# Minibinder design review: a PIN domain target

The target is a PIN domain-containing protein from Candidatus Thermoplasmatota, and the sequence used may be just one of its domains.

Target sequence: MELVIDANILFSALIKKGVTRELMLNDELNLFTPEYIIDEFFEHISEIENKIHSRKYPLVNVLEELLTESKLSIVPLDDIRPYIAEARKISPDLDDALYFAAALKLKCGIWSNDKKLKNQKYVDVYTTYDLIKML

Starting design, a 73-residue minibinder: SEELKKILKPMLRENMMLVQRYNQTMAQIKREGPTGELVREAAKLQKQIKELMAIIRPLMIKFEQMKKEEAAQ

The site is largely helical. The target's Ile38, Phe41, Phe42, Ile45, Leu59, Val60, Leu63 and Leu67 provide nonpolar surface, alongside acidic Glu35, Asp39, Glu49 and Glu64 and a short strand holding Ser73 and Ile74. The binder meets it with two helices.

All structures and binding effects described here are computed, and none has been measured. Each mutant is built on, and compared with, the baseline, meaning the best design up to that point.

## 1. Q20I and K67G

This mutant underperforms the starting design by a wide margin in silico, and its placement is unreliable. Binder Gln20, in helix 1, loses the amide that lay against target Ser73. Binder Lys67, in helix 2, only grazes the target, but glycine there could weaken the helix.

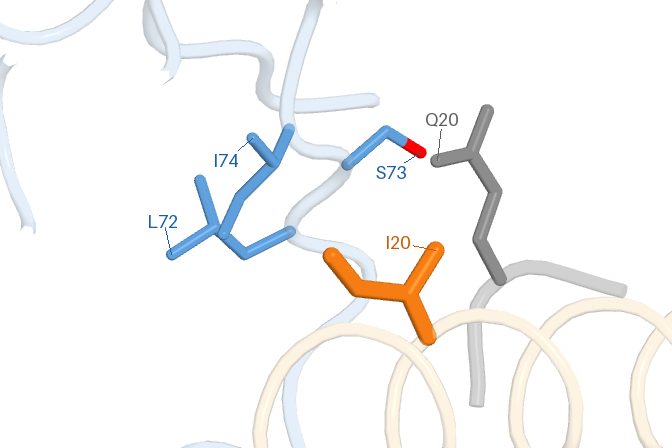
Q20I near target Leu72, Ser73 and Ile74, with the old side chain gray, the new one orange and target residues blue. Only one of the repeated predictions is pictured each time, with dashes for its possible hydrogen bonds; only those that persist from model to model count as bonds in the text.

## 2. L8Y and N23Q

With L8Y and N23Q, the modelled interface deteriorates sharply and no dependable arrangement emerges. In helix 1, binder Leu8 rests on target Phe42, while binder Asn23 only brushes target Ser70 and Lys71. Tyrosine may fit poorly against Phe42, though the mutations are not separated.

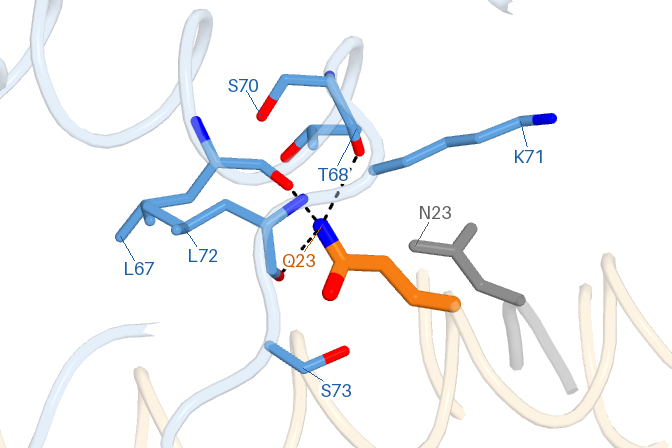
N23Q beside target Leu67, Thr68 and Ser70 through Ser73.

## 3. L8F and K9A

The pair underperforms heavily in silico, leaving the binding mode uncertain. Binder Lys9 lies along target Ile38 and Phe42 and forms a salt bridge with Asp39. Alanine has neither that reach nor that charge, and the ring replacing binder Leu8 may add to the cost.

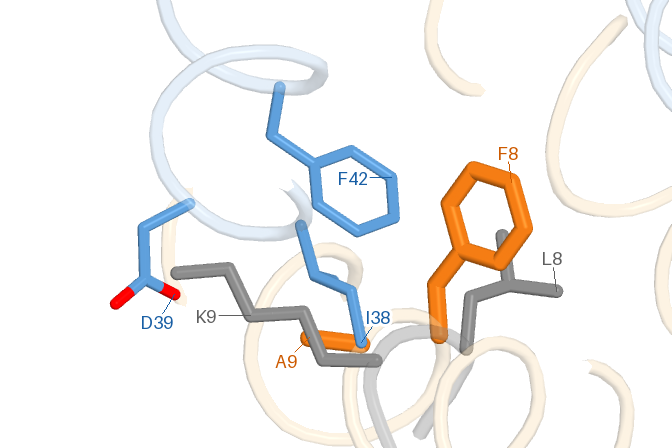
K9A and L8F with target Ile38, Asp39 and Phe42.

## 4. L12Y and M53I

Here the modelled interface deteriorates, and the pose cannot be trusted. Binder Leu12, in helix 1, sits among target Phe41, Phe42 and Leu63, a greasy setting that may not suit tyrosine. In helix 2, a shorter, branched side chain replaces binder Met53, which touched target Glu64.

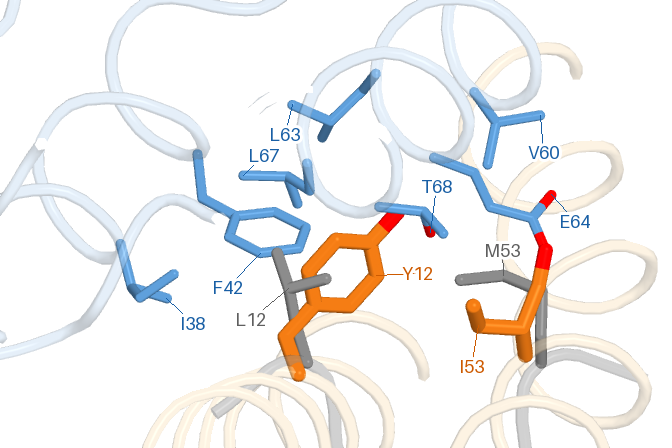
L12Y and M53I among target Ile38, Phe42, Val60, Leu63, Glu64 and Leu67.

## 5. R13H and K67I

This mutant roughly matches the baseline in silico and is not adopted. In helix 1, binder His13 stays against target Glu35 and Ile38, replacing arginine's salt bridge to Glu35 with a hydrogen bond. Binder Ile67 meets target Ile45 and Ser46 more fully than lysine did, perhaps offsetting the lost charge pair.

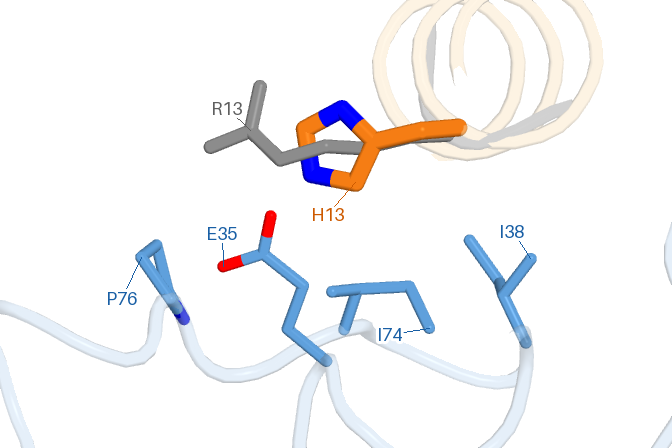
R13H with target Glu35, Ile38, Ile74 and Pro76.

## 6. M17V and F63W

A large deterioration of the modelled interface follows M17V and F63W, with no credible pose. Binder Met17, in helix 1, only skims target Ile74, whereas binder Phe63, in helix 2, nestles against target Phe42 and Ile45. Tryptophan may be too broad there, or valine may weaken its helix.

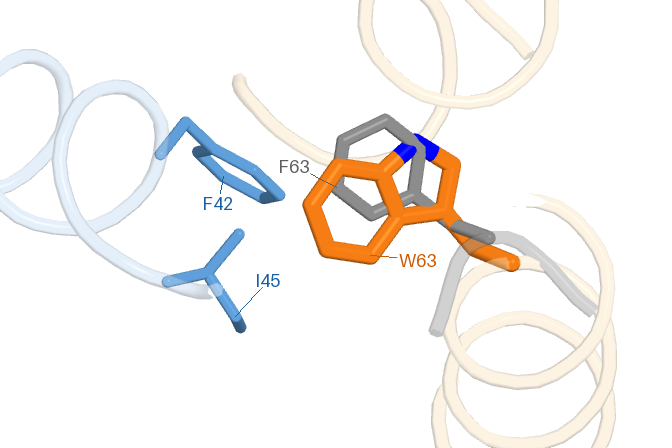
F63W against target Phe42 and Ile45.

## 7. R13K and V19L

This mutant strongly outperforms the starting design in silico and becomes the baseline. Binder Lys13 keeps arginine's salt bridge to target Glu35 and its contact with Ile38. Further along helix 1, Leu19 settles onto target Leu67, which valine scarcely reached. Binder Leu12 also gains target Ile38, and binder Met17 gains target Pro76. Helix 1 appears better seated, though neither mutation can be credited alone.

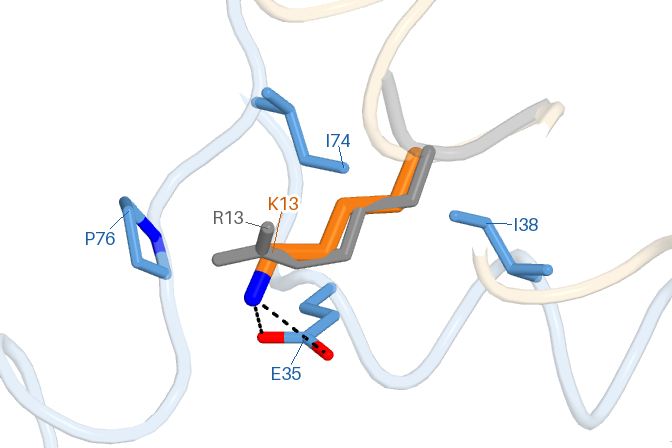
R13K with target Glu35, Ile38, Ile74 and Pro76.

## 8. M17F and E64Y

Against the new baseline, the modelled interface deteriorates severely. Binder Phe17 keeps target Ile74 and Pro76 and adds Glu35. In helix 2, Tyr64 removes a negative charge near target Glu49 and reaches target Ile45. However, binder Lys9, Asn23 and Ile61 lose target Ile38, Lys71 and Pro58, respectively. With gains elsewhere too, the contacts do not explain so large a drop.

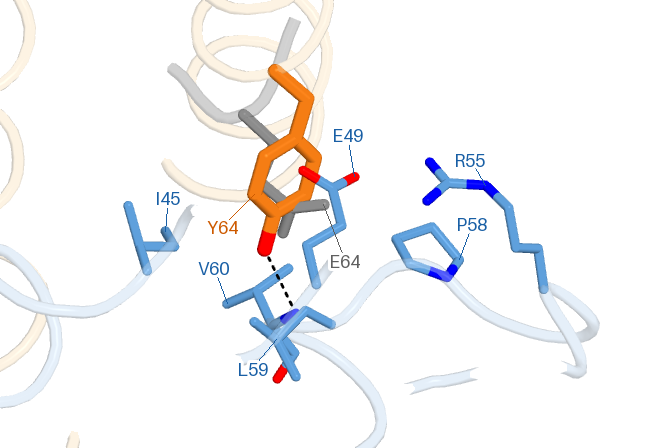
E64Y near target Ile45, Glu49, Arg55, Pro58, Leu59 and Val60.

## 9. L8M and K13Y

The mutant underperforms in silico. Binder Met8 retains leucine's contact with target Phe42. Binder Tyr13 extends to target Ile74 but gives up the Glu35 salt bridge, and binder Met17 slips off target Pro76. The missing polar link may matter, since histidine at least kept a hydrogen bond to Glu35.

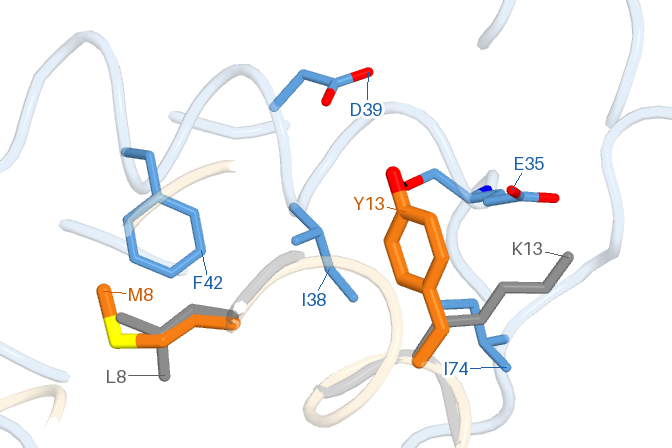
K13Y and L8M with target Glu35, Ile38, Asp39, Phe42 and Ile74.

## 10. L8F and L12M

Combining L8F and L12M makes the modelled interface deteriorate drastically, and the binder has no reliable position. In the baseline, these leucines cover target Phe42, Ile38 and Leu63. Both replacements are nonpolar, so shape is a likelier problem than polarity.

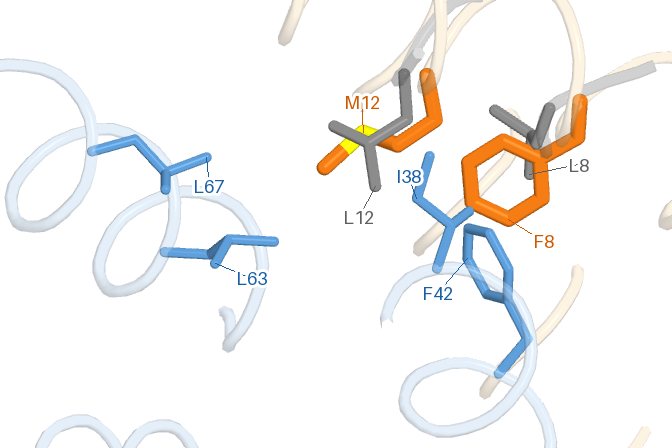
L12M and L8F with target Ile38, Phe42, Leu63 and Leu67.

## 11. M16F and E64L

In silico, this mutant underperforms by a long way. Binder Met16, in helix 1, spans target Ile38, Leu67 and Ile74, whereas phenylalanine trades Ile38 for Leu72. Binder Leu12, Lys13 and Met17 also lose nonpolar contacts, suggesting that the rigid ring shifts the helix. Binder Leu64 gains target Ile45 but drops glutamate's hydrogen bond to the target's Val60 backbone.

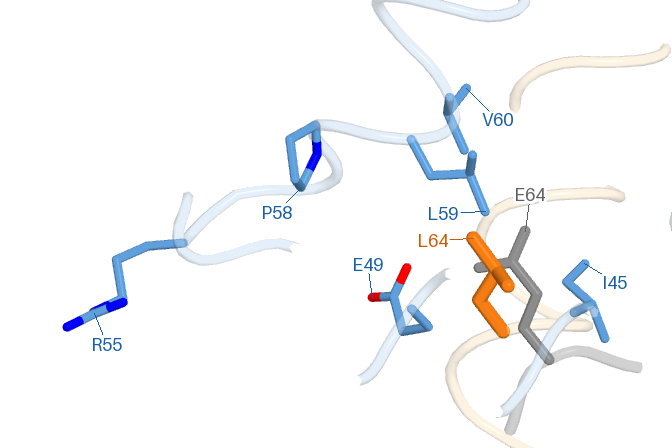
E64L near target Ile45, Glu49, Arg55, Pro58, Leu59 and Val60.

## 12. K9Y and L12Y

The modelled interface deteriorates with these tyrosines. Binder Tyr9 hydrogen-bonds to target Glu35 but forfeits lysine's Asp39 salt bridge and Phe42 contact. Binder Tyr12 picks up target Phe42, while binder Lys13 loses target Ile38. The new contacts seem not to repay those losses.

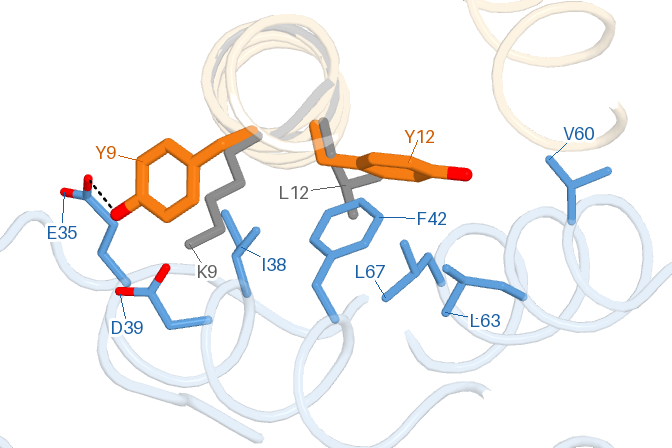
K9Y and L12Y with target Glu35, Ile38, Asp39, Phe42, Val60, Leu63 and Leu67.

## 13. L8M and L12F

This pairing greatly underperforms the baseline in silico. Binder Met8 still meets target Phe42, and binder Phe12 adds Phe42 to leucine's partners. On helix 2, Glu64 loses target Leu59 and the hydrogen bond to Val60, while Arg57 gains target Val60 and Asn61. The larger core residue may displace that helix.

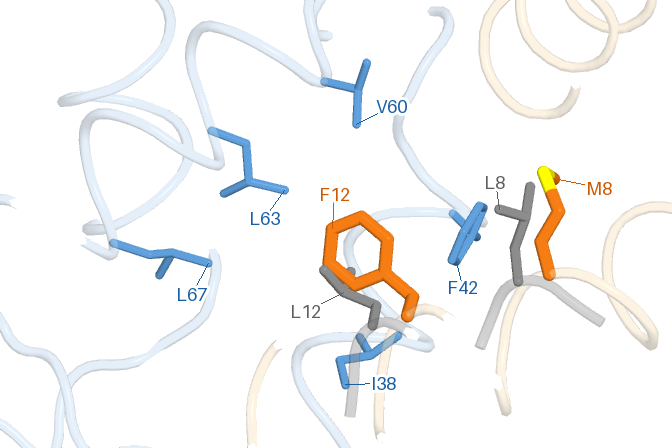
L12F and L8M with target Ile38, Phe42, Val60, Leu63 and Leu67.

## 14. K9P and E64R

K9P with E64R underperforms in silico. Binder Arg64 turns the likely repulsion from target Glu49 into a salt bridge, but leaves target Leu59 and Val60. Binder Pro9 keeps only target Phe42, losing Ile38 and Asp39, and binder Lys5 and Leu12 also shed contacts. Proline may distort helix 1 and mask any benefit from arginine.

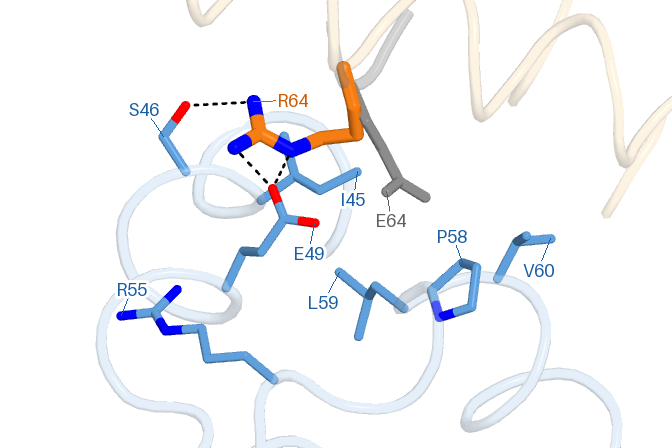
E64R near target Ile45, Ser46, Glu49, Arg55, Pro58, Leu59 and Val60.

## 15. M53W and E64L

The modelled interface improves with M53W and E64L, and both enter the baseline. Where methionine touched only target Glu64, binder Trp53 also covers target Val60, Leu63 and Leu67. Binder Leu64 lies against target Ile45, Glu49 and Leu59, giving up the backbone hydrogen bond but removing the like charge. E64L also appears in mutant 11, so the difference points to M53W helping, M16F hurting, or both.

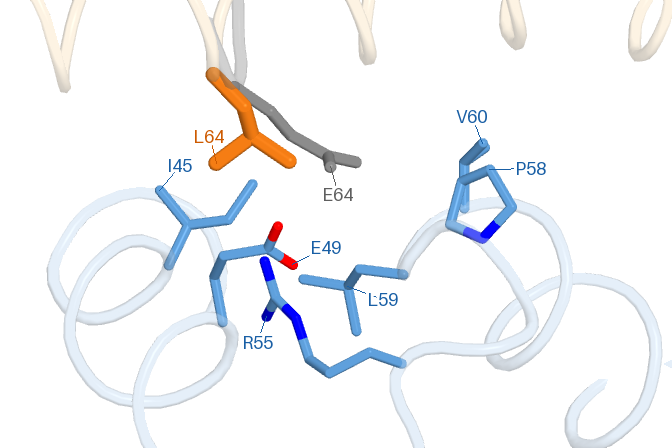
E64L beside target Ile45, Glu49, Arg55, Pro58, Leu59 and Val60.

## 16. N23S and I61Y

This mutant underperforms the updated baseline in silico. Binder Ser23 loses asparagine's contact with target Lys71. In helix 2, Tyr61 keeps target Pro58, adds Val60 and hydrogen-bonds to Asn61. Yet binder Trp53 loses target Val60 and Leu67, and binder Gln20 loses its hydrogen bond to the target's Ile74 backbone, which may outweigh those gains.

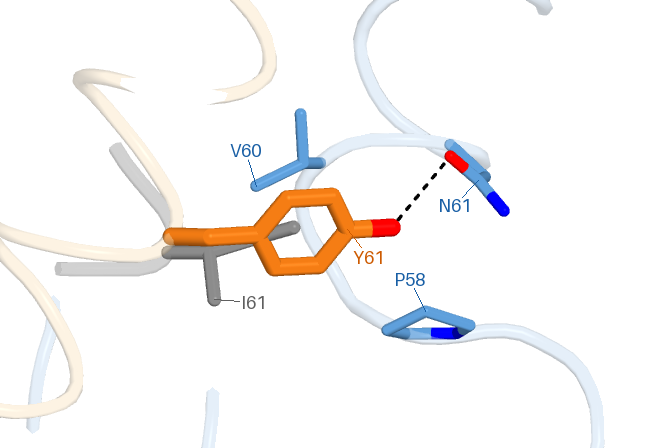
I61Y with target Pro58, Val60 and Asn61.

## The resulting design

Mutant 15 is the best overall, carrying R13K, V19L, M53W and E64L. It far outperforms the starting design in silico, with a confidently predicted interface.

Final sequence: SEELKKILKPMLKENMMLLQRYNQTMAQIKREGPTGELVREAAKLQKQIKELWAIIRPLMIKFLQMKKEEAAQ

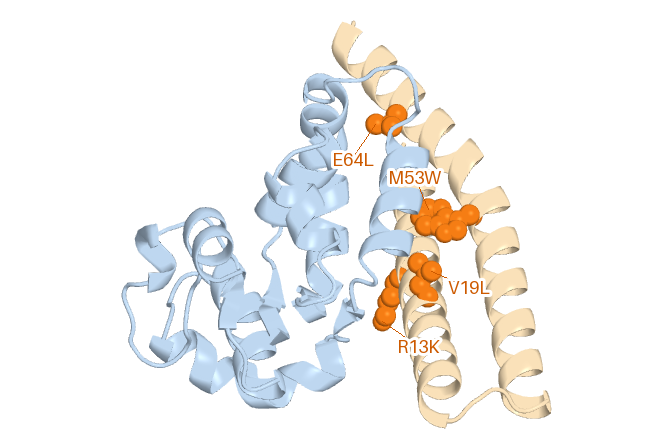
The final complex, with the target pale blue, the binder pale orange and side chains that differ from the start as orange spheres.

## What this target wants

The predictions favor a closely fitted nonpolar core, although paired mutations make each positional preference an inference. On helix 1, that means Leu8 against target Phe42, Leu12 against Ile38 and Leu63, flexible Met16 among Ile38, Leu67 and Ile74, and Leu19 reaching Leu67. On helix 2, they favor broad Trp53 over target Val60, Leu63 and Leu67, and Leu64 against Ile45 and Leu59, with binder Met60 and Phe63 retained against target Phe42.

Around that core, the models favor positive charges facing the target's acids: binder Lys9 with Asp39, Lys13 with Glu35, Arg57 with Glu64 and Lys68 with Glu49. Binder Gln20 supplies a hydrogen bond to the target's Ile74 backbone.

The predictions discourage aromatic rings at binder positions 8, 12, 16 and 17, tryptophan at 63, removal of Lys9, and proline or glycine within the helices. Added bulk looks useful where it reaches uncovered nonpolar surface without dislodging neighboring contacts.